The target is the SPOR domain-containing protein from Ruegeria, and the binder is an antibody Fv with a heavy and a light chain, each numbered sequentially from its first residue.

Target sequence: MAETTATAAETTATSNSLSKPFVQVGTFGVEANAKSAAEKIRRNGMDAQVRELKTDDDTVWRVVVGPADSKAQRKAILSDVKDLGFTDAFTASN

Starting antibody, heavy then light chain: VH: QVQLVQSGAEVKKPGASVKVSCKASGYTFTKYTMHWVRQAPGQGLEYMGWIDPEDGRTNYAQKFQGRVTMTRDTSISTVYMEVRRLRSDDTAVYYCATSVENLDVWGQGTLVTVSS VL: DIVMTQSPSSLSASVGDRVTITCRASQNIIFQLHWYQHEPGKAPKLLIYAANTLQGGVTSRFSGSGSGTDFTLTISTLQPEDFATYYCLQSDKNPHTFGGGTKVDIK

Co-folded model of the target and the binder:
């Protein structure tokens, strides 16, 4: 019997580890708007997730894309998201 | 505290250029898009475009394409907006603005007067 | 470019009135519509984003509704500080575009 230990990212050209591998598209006070934003992004070929975030006063919904595998992919995602009208999108750690 | 401070008022002749600065403080400058908006006397707000300070990528409204250049200097957390070949109808108050995670932040405005 | 048509272009109202301002987009912009307040000599102020979400720090007297092409800003009980010009902004397409504004004056 053989056990194989996977070595992450050893063959990656740059060997960079992204501290902010996600693109946060926006934060929405209405869940339906977050779902509509995610749907718009998905129709444009990106994998969007809607994440609920409870705060002391409110519930908000974050829309995020990722994680990106490289700085180049992250930049392309951010550019595409801004072109869809989500110009206040930014890179995020989670 | 998050703040955007713009350069002072300018008086220019038609055909000249103007470069307005917008200095950011109190947040991570490269993380958030900077927008430019203007208002001519007696007119409504007009969207000009945006710049991503991380890499300098821009998007301009069609009306300004070819006459406007937005740049940034990350070492001093400053965005610049330049309008070339000024006309009298470029007389306006010019604003920079950003959204820092739901915080709406605007510069104080810069009056540019173009007169012959 | 997407044309945003605001109605009315101006109105006169008294303190305590309910005020309704509308914005119509030339094409479907889903929910990507924002409302700003602008007083002369001050920077514009975001009130409502994404059609119906109240900006933090903004009084709940302001509310927004609508989707698609027809949007409404409502001020439930007008106060002296609400006499200003109001603008809608769409962000569904670049370039973003403002409506023509609605000036709310003292009657």

Structures and effects on binding alike are computed, by scoring interfaces that a model generated, and none has been measured.

## Mutant 1: heavy Thr33 to Val, heavy Glu101 to Gly, light Phe31 to Tyr

Against the starting design, which serves as the current lead, this triple mutant is predicted to be severely damaging, so the lead stays. In the lead, heavy Thr33 hydrogen-bonds to target Lys82 and to the backbone of target Thr87. Heavy Glu101 lies against target Phe90, and light Phe31 sits among target Phe28, Asn33, Ser36 and Ala37. The model gives no dependable placement for the mutant, so its new contacts cannot be read. Val cannot replace the hydrogen bonds of Thr, which may contribute, but the three mutations are not separated.

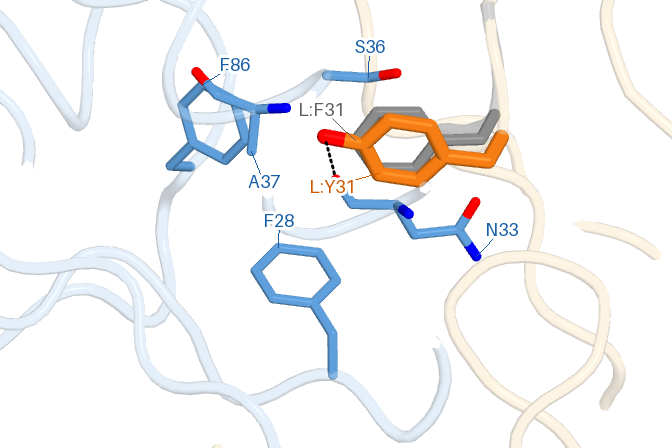
Light Phe31 to Tyr, with the old side chain gray, the new one orange and target residues Phe28, Asn33, Ser36, Ala37 and Phe86 blue. The close-ups each come from a single predicted structure, whose polar contacts are dashed; a bond that most other predictions lack is treated as absent in the text.

## Mutant 2: heavy Asp55 to His, heavy Arg57 to Tyr, light Phe31 to Leu

This combination is expected to reduce affinity greatly, and the starting design remains the current lead. There, heavy Asp55 forms a salt bridge with target Lys75, heavy Arg57 rests on target Ser79, and light Phe31 fills the same mixed patch as before. Again the mutant has no trustworthy modelled pose. One likely factor is charge: His is a poor substitute for Asp opposite a lysine. How much each mutation costs is unknown.

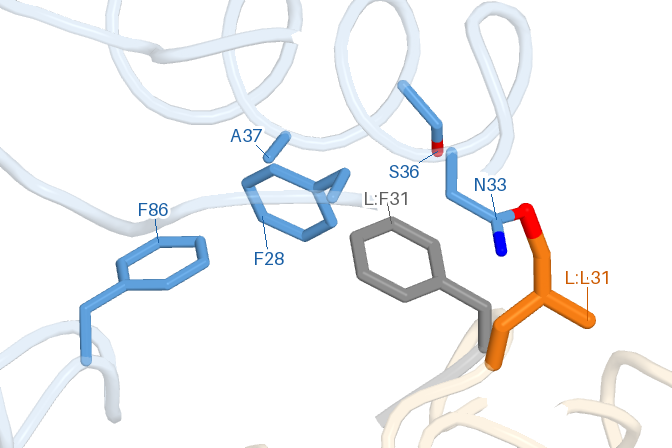
Light Phe31 to Leu, shown with target residues Phe28, Asn33, Ser36, Ala37 and Phe86.

## Mutant 3: light Gln32 to Asp

This single mutation is computed to be highly unfavorable, and the current lead is unchanged. Gln32 hydrogen-bonds to target Lys40 and also lies against target Phe86. Asp32 forms a salt bridge with Lys40 but loses the contact with Phe86. A new salt bridge is therefore no guarantee of a better prediction. The shorter, charged side chain probably suits a site beside an aromatic ring less well than the neutral, polar Gln.

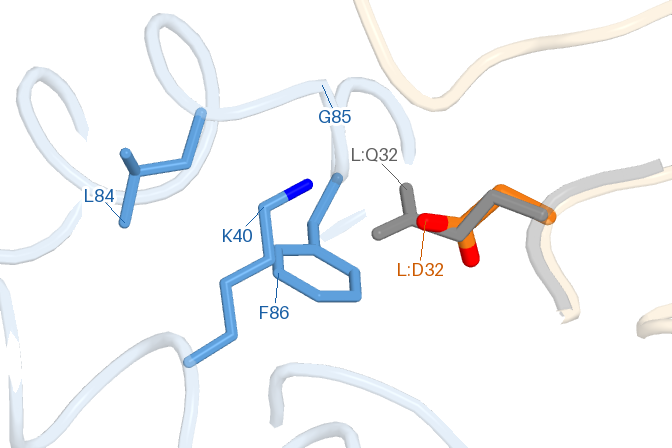
Light Gln32 to Asp, shown with target residues Lys40, Leu84, Gly85 and Phe86.

## Mutant 4: heavy Tyr32 to Leu, heavy Ser99 to Asp

The pair is predicted to be severely damaging, which leaves the starting design as the current lead. Heavy Tyr32 stacks its bulk against target Phe90, while heavy Ser99 sits beside target Asp88. The mutant's own pose is unreliable, so only the lost contacts can be discussed. Asp99 would bring a second negative charge close to Asp88, a plausible source of repulsion, though the change at Tyr32 may matter as well.

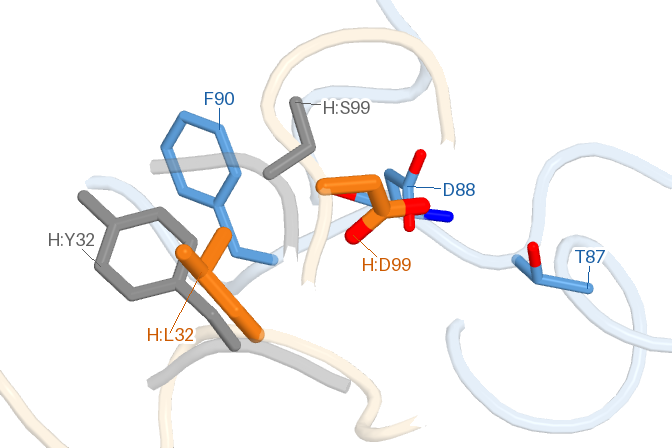
Heavy Ser99 to Asp and Tyr32 to Leu, with the mutant laid onto the earlier design's pose near target residues Thr87, Asp88 and Phe90.

## Mutant 5: heavy Val100 to Ile

Here the mutation is computed to be favorable, and the mutant becomes the current lead. Neither Val100 nor Ile100 keeps a steady contact with the target, so the gain does not come from a direct touch. Elsewhere in the same loop, heavy Asn102 now hydrogen-bonds to the backbone of target Thr27. Ile is slightly larger than Val and may support the loop from within, but the contacts do not settle the point.

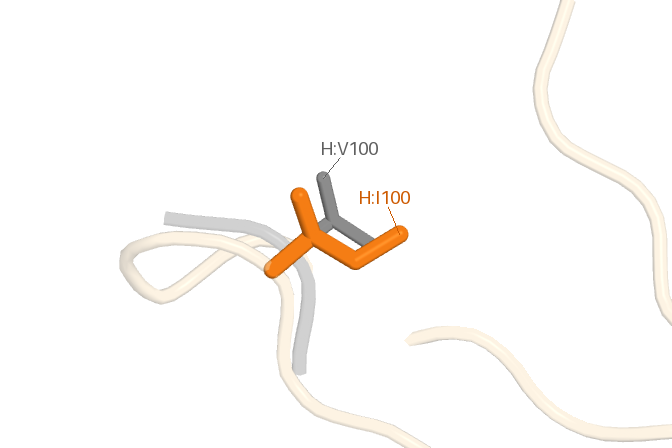
Heavy Val100 to Ile, a position with no target residue close enough to be drawn.

## Mutant 6: heavy Trp50 to Asn

Replacing this residue alone is expected to reduce affinity sharply, and the Ile100 design stays in front. Trp50 covers target Lys82 and Thr87. Asn50 only grazes Thr87 and no longer meets Lys82, and light Asn94 also loses its hydrogen bond to the Lys82 backbone. The likeliest reason is size: Asn is too small to replace the broad surface of Trp.

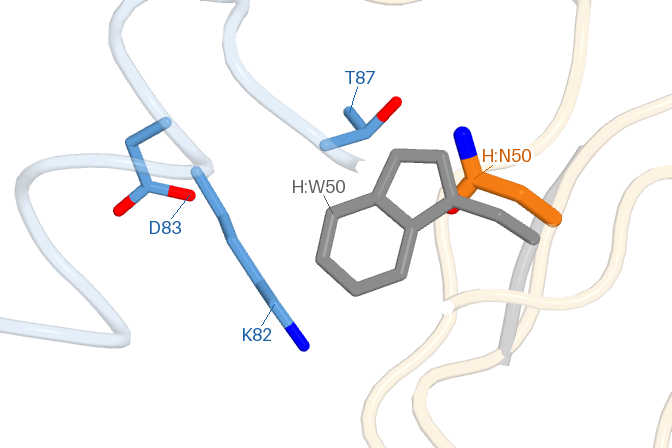
Heavy Trp50 to Asn, shown with target residues Lys82, Asp83 and Thr87.

## Mutant 7: heavy Glu101 to Pro, light Gln32 to Ala

The two mutations together are predicted to be severely damaging, so the current lead holds. Heavy Glu101 gives up its contact with target Phe90, and light Gln32 gives up both its hydrogen bond to target Lys40 and its contact with Phe86. Neither replacement makes a steady contact. Heavy Asn102 and light Asn52 also lose their hydrogen bonds, to the Thr27 backbone and to Asn33. Ala has no polar group with which to replace Gln, but the share of each mutation is unresolved.

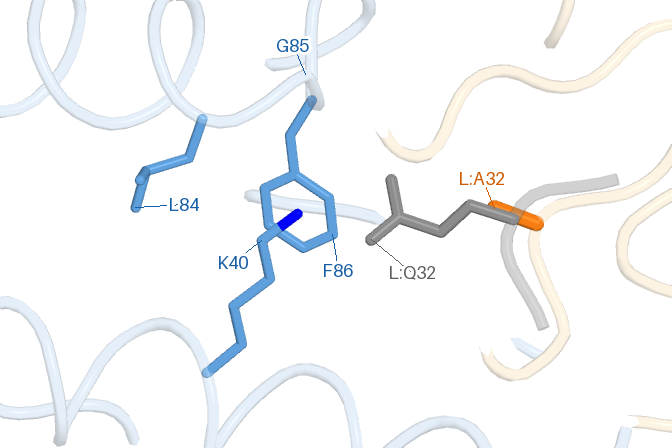
Light Gln32 to Ala, shown with target residues Lys40, Leu84, Gly85 and Phe86.

## Mutant 8: heavy Arg57 to Lys, heavy Leu103 to Phe

This pair is predicted to be advantageous, and it is carried forward as the current lead. In the previous lead, Arg57 hydrogen-bonds to target Ser79 and forms a salt bridge with target Asp83. Lys57 keeps both, as might be expected when one positive side chain replaces another. Position 103 has no steady target contact before or after. The contacts explain why Lys is tolerated, but not where the improvement arises.

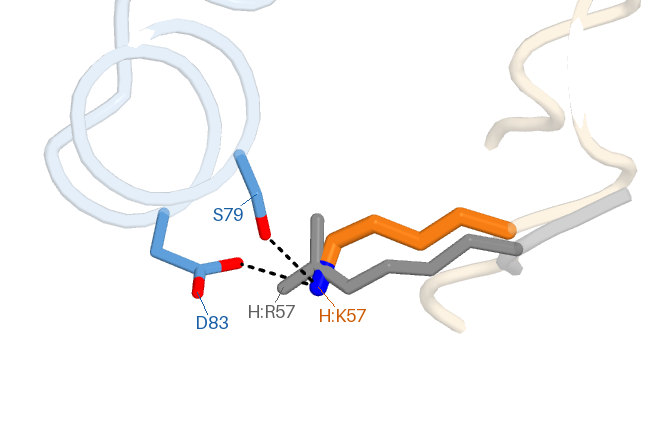
Heavy Arg57 to Lys, shown with target residues Ser79 and Asp83.

## Mutant 9: heavy Ser99 to Asn, heavy Asn102 to Gly, heavy Asp104 to Met

The triple mutant is expected to enhance affinity and replaces the current lead. Asn99 keeps the contact of Ser99 with target Asp88 and adds a hydrogen bond to it. Gly102 loses the hydrogen bond to the Thr27 backbone, which therefore seems dispensable, and position 104 stays out of steady contact. Farther off, heavy Asp52 and Glu54 gain salt bridges with target Lys75. A neutral, polar Asn is a reasonable partner for Asp88, though its own contribution is not isolated.

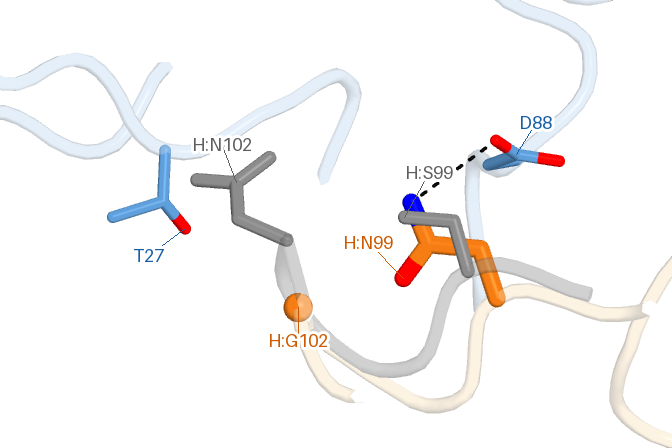
Heavy Ser99 to Asn and Asn102 to Gly, shown with target residues Thr27 and Asp88.

## Mutant 10: heavy Tyr32 to His, light Tyr49 to Arg, light Ala50 to Trp

Together these mutations are computed to be highly unfavorable, and the current lead is kept. His32 still rests on target Phe90. Light Arg49 grazes only Thr27, where Tyr49 also grazed Gly29. Light Trp50 gains contact with target Phe28 and Phe86 and retains the backbone hydrogen bond to Asn33. Meanwhile, heavy Thr33 loses its packing on Thr87, and Asp52 its salt bridge with Lys75. Perhaps the bulk of Trp disturbs the fit elsewhere, but the contacts cannot confirm this.

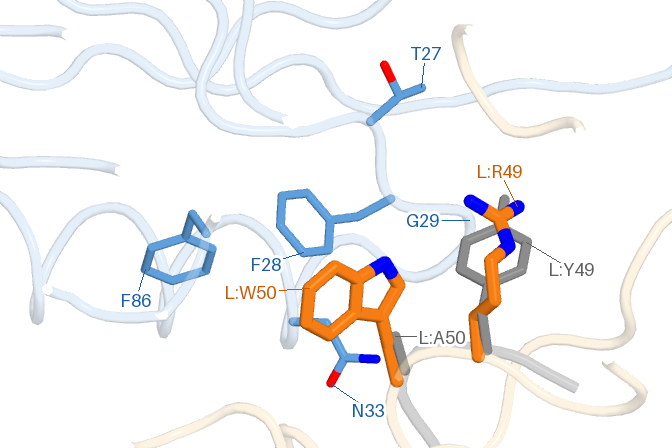
Light Ala50 to Trp and Tyr49 to Arg, shown with target residues Thr27, Phe28, Gly29, Asn33 and Phe86.

## Mutant 11: heavy Lys57 to Ser, light Phe31 to Asn

This double mutant is predicted to be severely damaging and is not carried forward. Lys57 hydrogen-bonds to Ser79 and pairs with Asp83, whereas Ser57 has no steady target contact. Light Asn31 touches only Asn33, out of the wider patch that Phe31 covers. The heavy-chain salt bridges from Asp52 and Glu54 to Lys75 vanish too. Loss of the positive charge opposite Asp83 is a likely factor, alongside an unknown cost at light position 31.

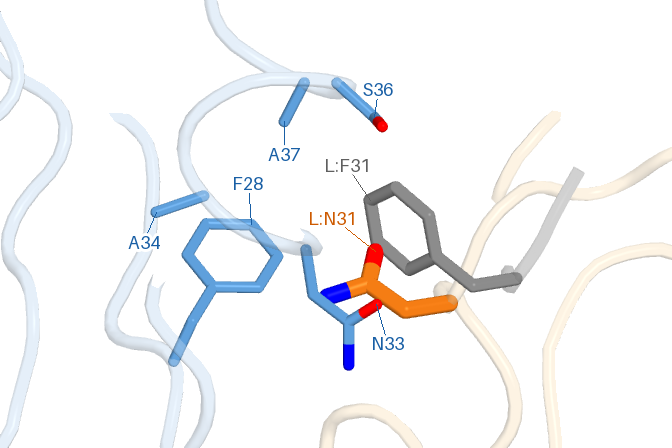
Light Phe31 to Asn, shown with target residues Phe28, Asn33, Ala34, Ser36 and Ala37.

## Mutant 12: heavy Lys31 to Asp, light Ile30 to Asp, light Asp92 to Glu

The three mutations are predicted to be advantageous in combination, and the mutant becomes the current lead. Heavy Lys31 lies against target Phe90 but close to target Lys20, a like charge. Asp31 touches Lys20, Ala89 and Phe90 only lightly. Light position 30 stays at the fringe near Ser36. Light Glu92 preserves the salt bridge and backbone hydrogen bond to Lys40 and covers more of that side chain. Relief of the repulsion at Lys20 may help, but no mutation is tested alone.

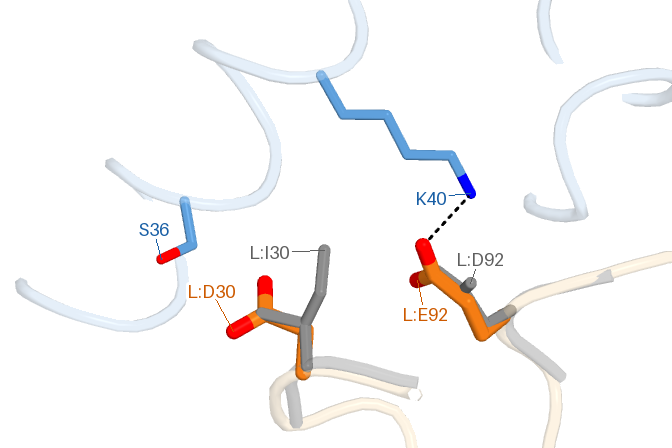
Light Asp92 to Glu and Ile30 to Asp, shown with target residues Ser36 and Lys40.

## Mutant 13: heavy Asp55 to Ser, light Phe31 to Leu, light Tyr49 to Leu

Affinity is expected to fall steeply with this set, so the current lead stays. Ser55 merely brushes Lys75, losing the salt bridge of Asp55, and the bridges from heavy Asp52 and Glu54 to the same lysine disappear as well. Light Leu31 still meets Asn33, while Leu49 has no steady contact. The missing negative charge at position 55 is the clearest chemical deficit, though the light-chain mutations may add to it.

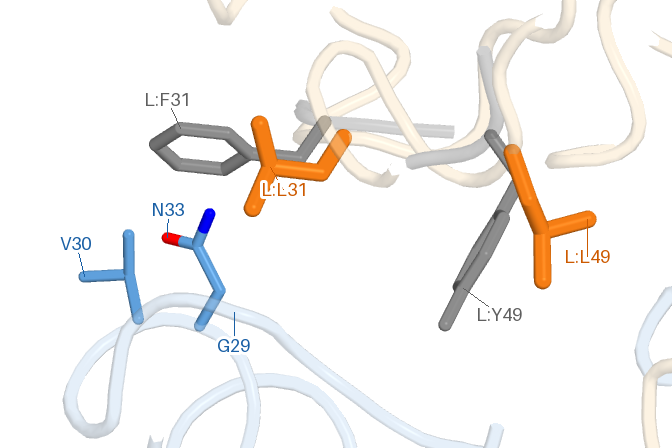
Light Phe31 to Leu and Tyr49 to Leu, with the old binder laid onto the new pose near target residues Gly29, Val30 and Asn33.

## Mutant 14: heavy Asn99 to Tyr, light Gln32 to Glu, light Asn52 to Tyr

This mutant is computed to be unfavorable, by a clear but less extreme margin, and the current lead is retained. Heavy Tyr99 still lies against Asp88 but lacks the hydrogen bond of Asn99. Light Glu32 makes only slight contact with Phe28 and Phe86. Light Tyr52 rests on Val30 and Asn33 in place of the Asn52 hydrogen bond to Asn33. Two polar contacts are thus exchanged for bulk, which may account for part of the loss.

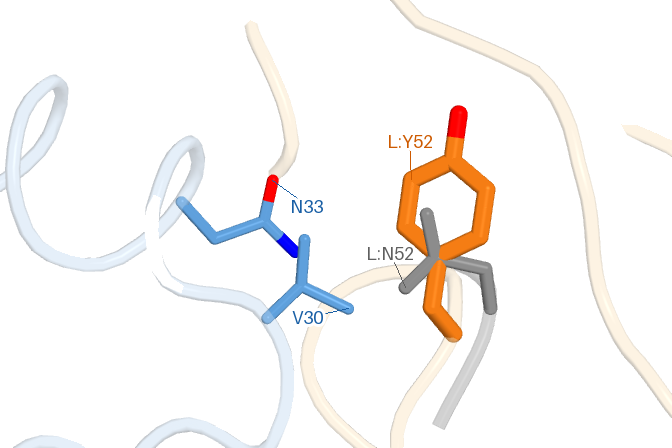
Light Asn52 to Tyr, shown with target residues Val30 and Asn33.

## Mutant 15: heavy Asp31 to Arg, heavy Asp55 to Trp, light Asn94 to Ser

The combination is predicted to be severely damaging, and the current lead stands. Arg31 makes more contact with Phe90 but returns a positive charge to the vicinity of Lys20. Trp55 covers Lys75 without a salt bridge, and light Ser94 loses the hydrogen bonds of Asn94 to the backbones of Lys82 and Asp83. The whole pose shifts, gaining some light-chain contacts around Thr27 to Val30. Less favorable charge pairing with the two lysines is a probable contributor, not a proven one.

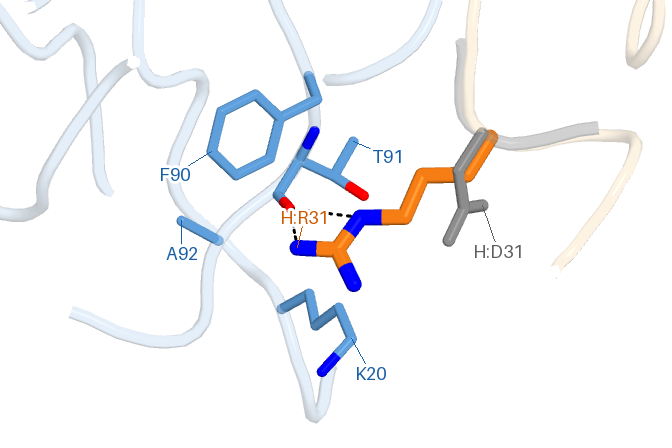
Heavy Asp31 to Arg, shown with target residues Lys20, Phe90, Thr91 and Ala92.

## The best design

The best design is mutant 12, which is predicted to bind far better than the starting antibody.

Best antibody, heavy then light chain: VH: QVQLVQSGAEVKKPGASVKVSCKASGYTFTDYTMHWVRQAPGQGLEYMGWIDPEDGKTNYAQKFQGRVTMTRDTSISTVYMEVRRLRSDDTAVYYCATNIEGFMVWGQGTLVTVSS VL: DIVMTQSPSSLSASVGDRVTITCRASQNIDFQLHWYQHEPGKAPKLLIYAANTLQGGVTSRFSGSGSGTDFTLTISTLQPEDFATYYCLQSEKNPHTFGGGTKVDIK

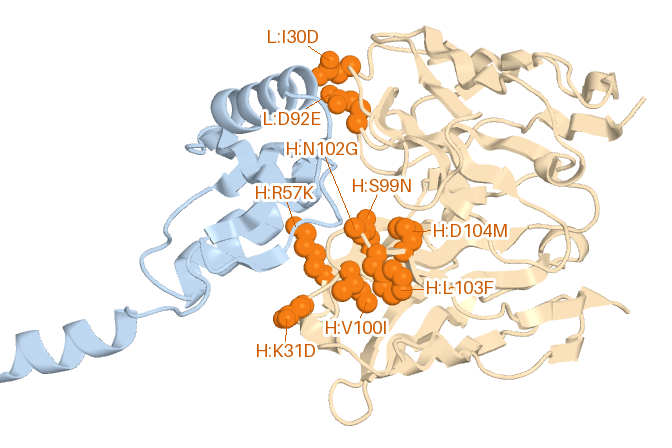
The whole complex, with the target pale blue, the binder pale orange and the side chains that differ from the starting design as orange spheres.

## What this target wants from a binder

The predictions favor a heavy chain that answers the target's charges. Asp52, Glu54 and Asp55 gather around Lys75, with Asp52 also reaching Lys82. Every replacement of Asp55 (His, Ser, Trp) appears in a losing combination. Position 57 favors a positive side chain near Ser79 and Asp83: Lys is accepted, while Tyr and Ser occur in damaging mutants. Near Lys20, position 31 seems better without a positive charge.

Trp50 has the firmest heavy-chain support, because its loss was tested alone: a broad aromatic side chain is favored over Lys82 and Thr87. Thr33, with its hydrogen bonds, and Tyr32 and Glu101, beside Phe90, are best kept, though their replacements were never isolated. Beside Asp88, Asn99 looks suitable; the Asp and Tyr combinations fared worse.

On the light chain, Gln32 is best left alone. Asp fails there by itself, and Ala and Glu fail in company. Phe31 likewise has no successful replacement among Tyr, Leu and Asn, always in combinations. A negative residue at 92 suits Lys40, and the hydrogen-bonding Asn52 and Asn94 merit keeping.

What to avoid, then, is removing charge opposite the lysines, placing like charges together, or trading a well-matched polar contact for bulk. Contacts alone are an incomplete guide: Ile100 is predicted to help without touching the target, and the salt bridge of Asp32 does not rescue its mutant.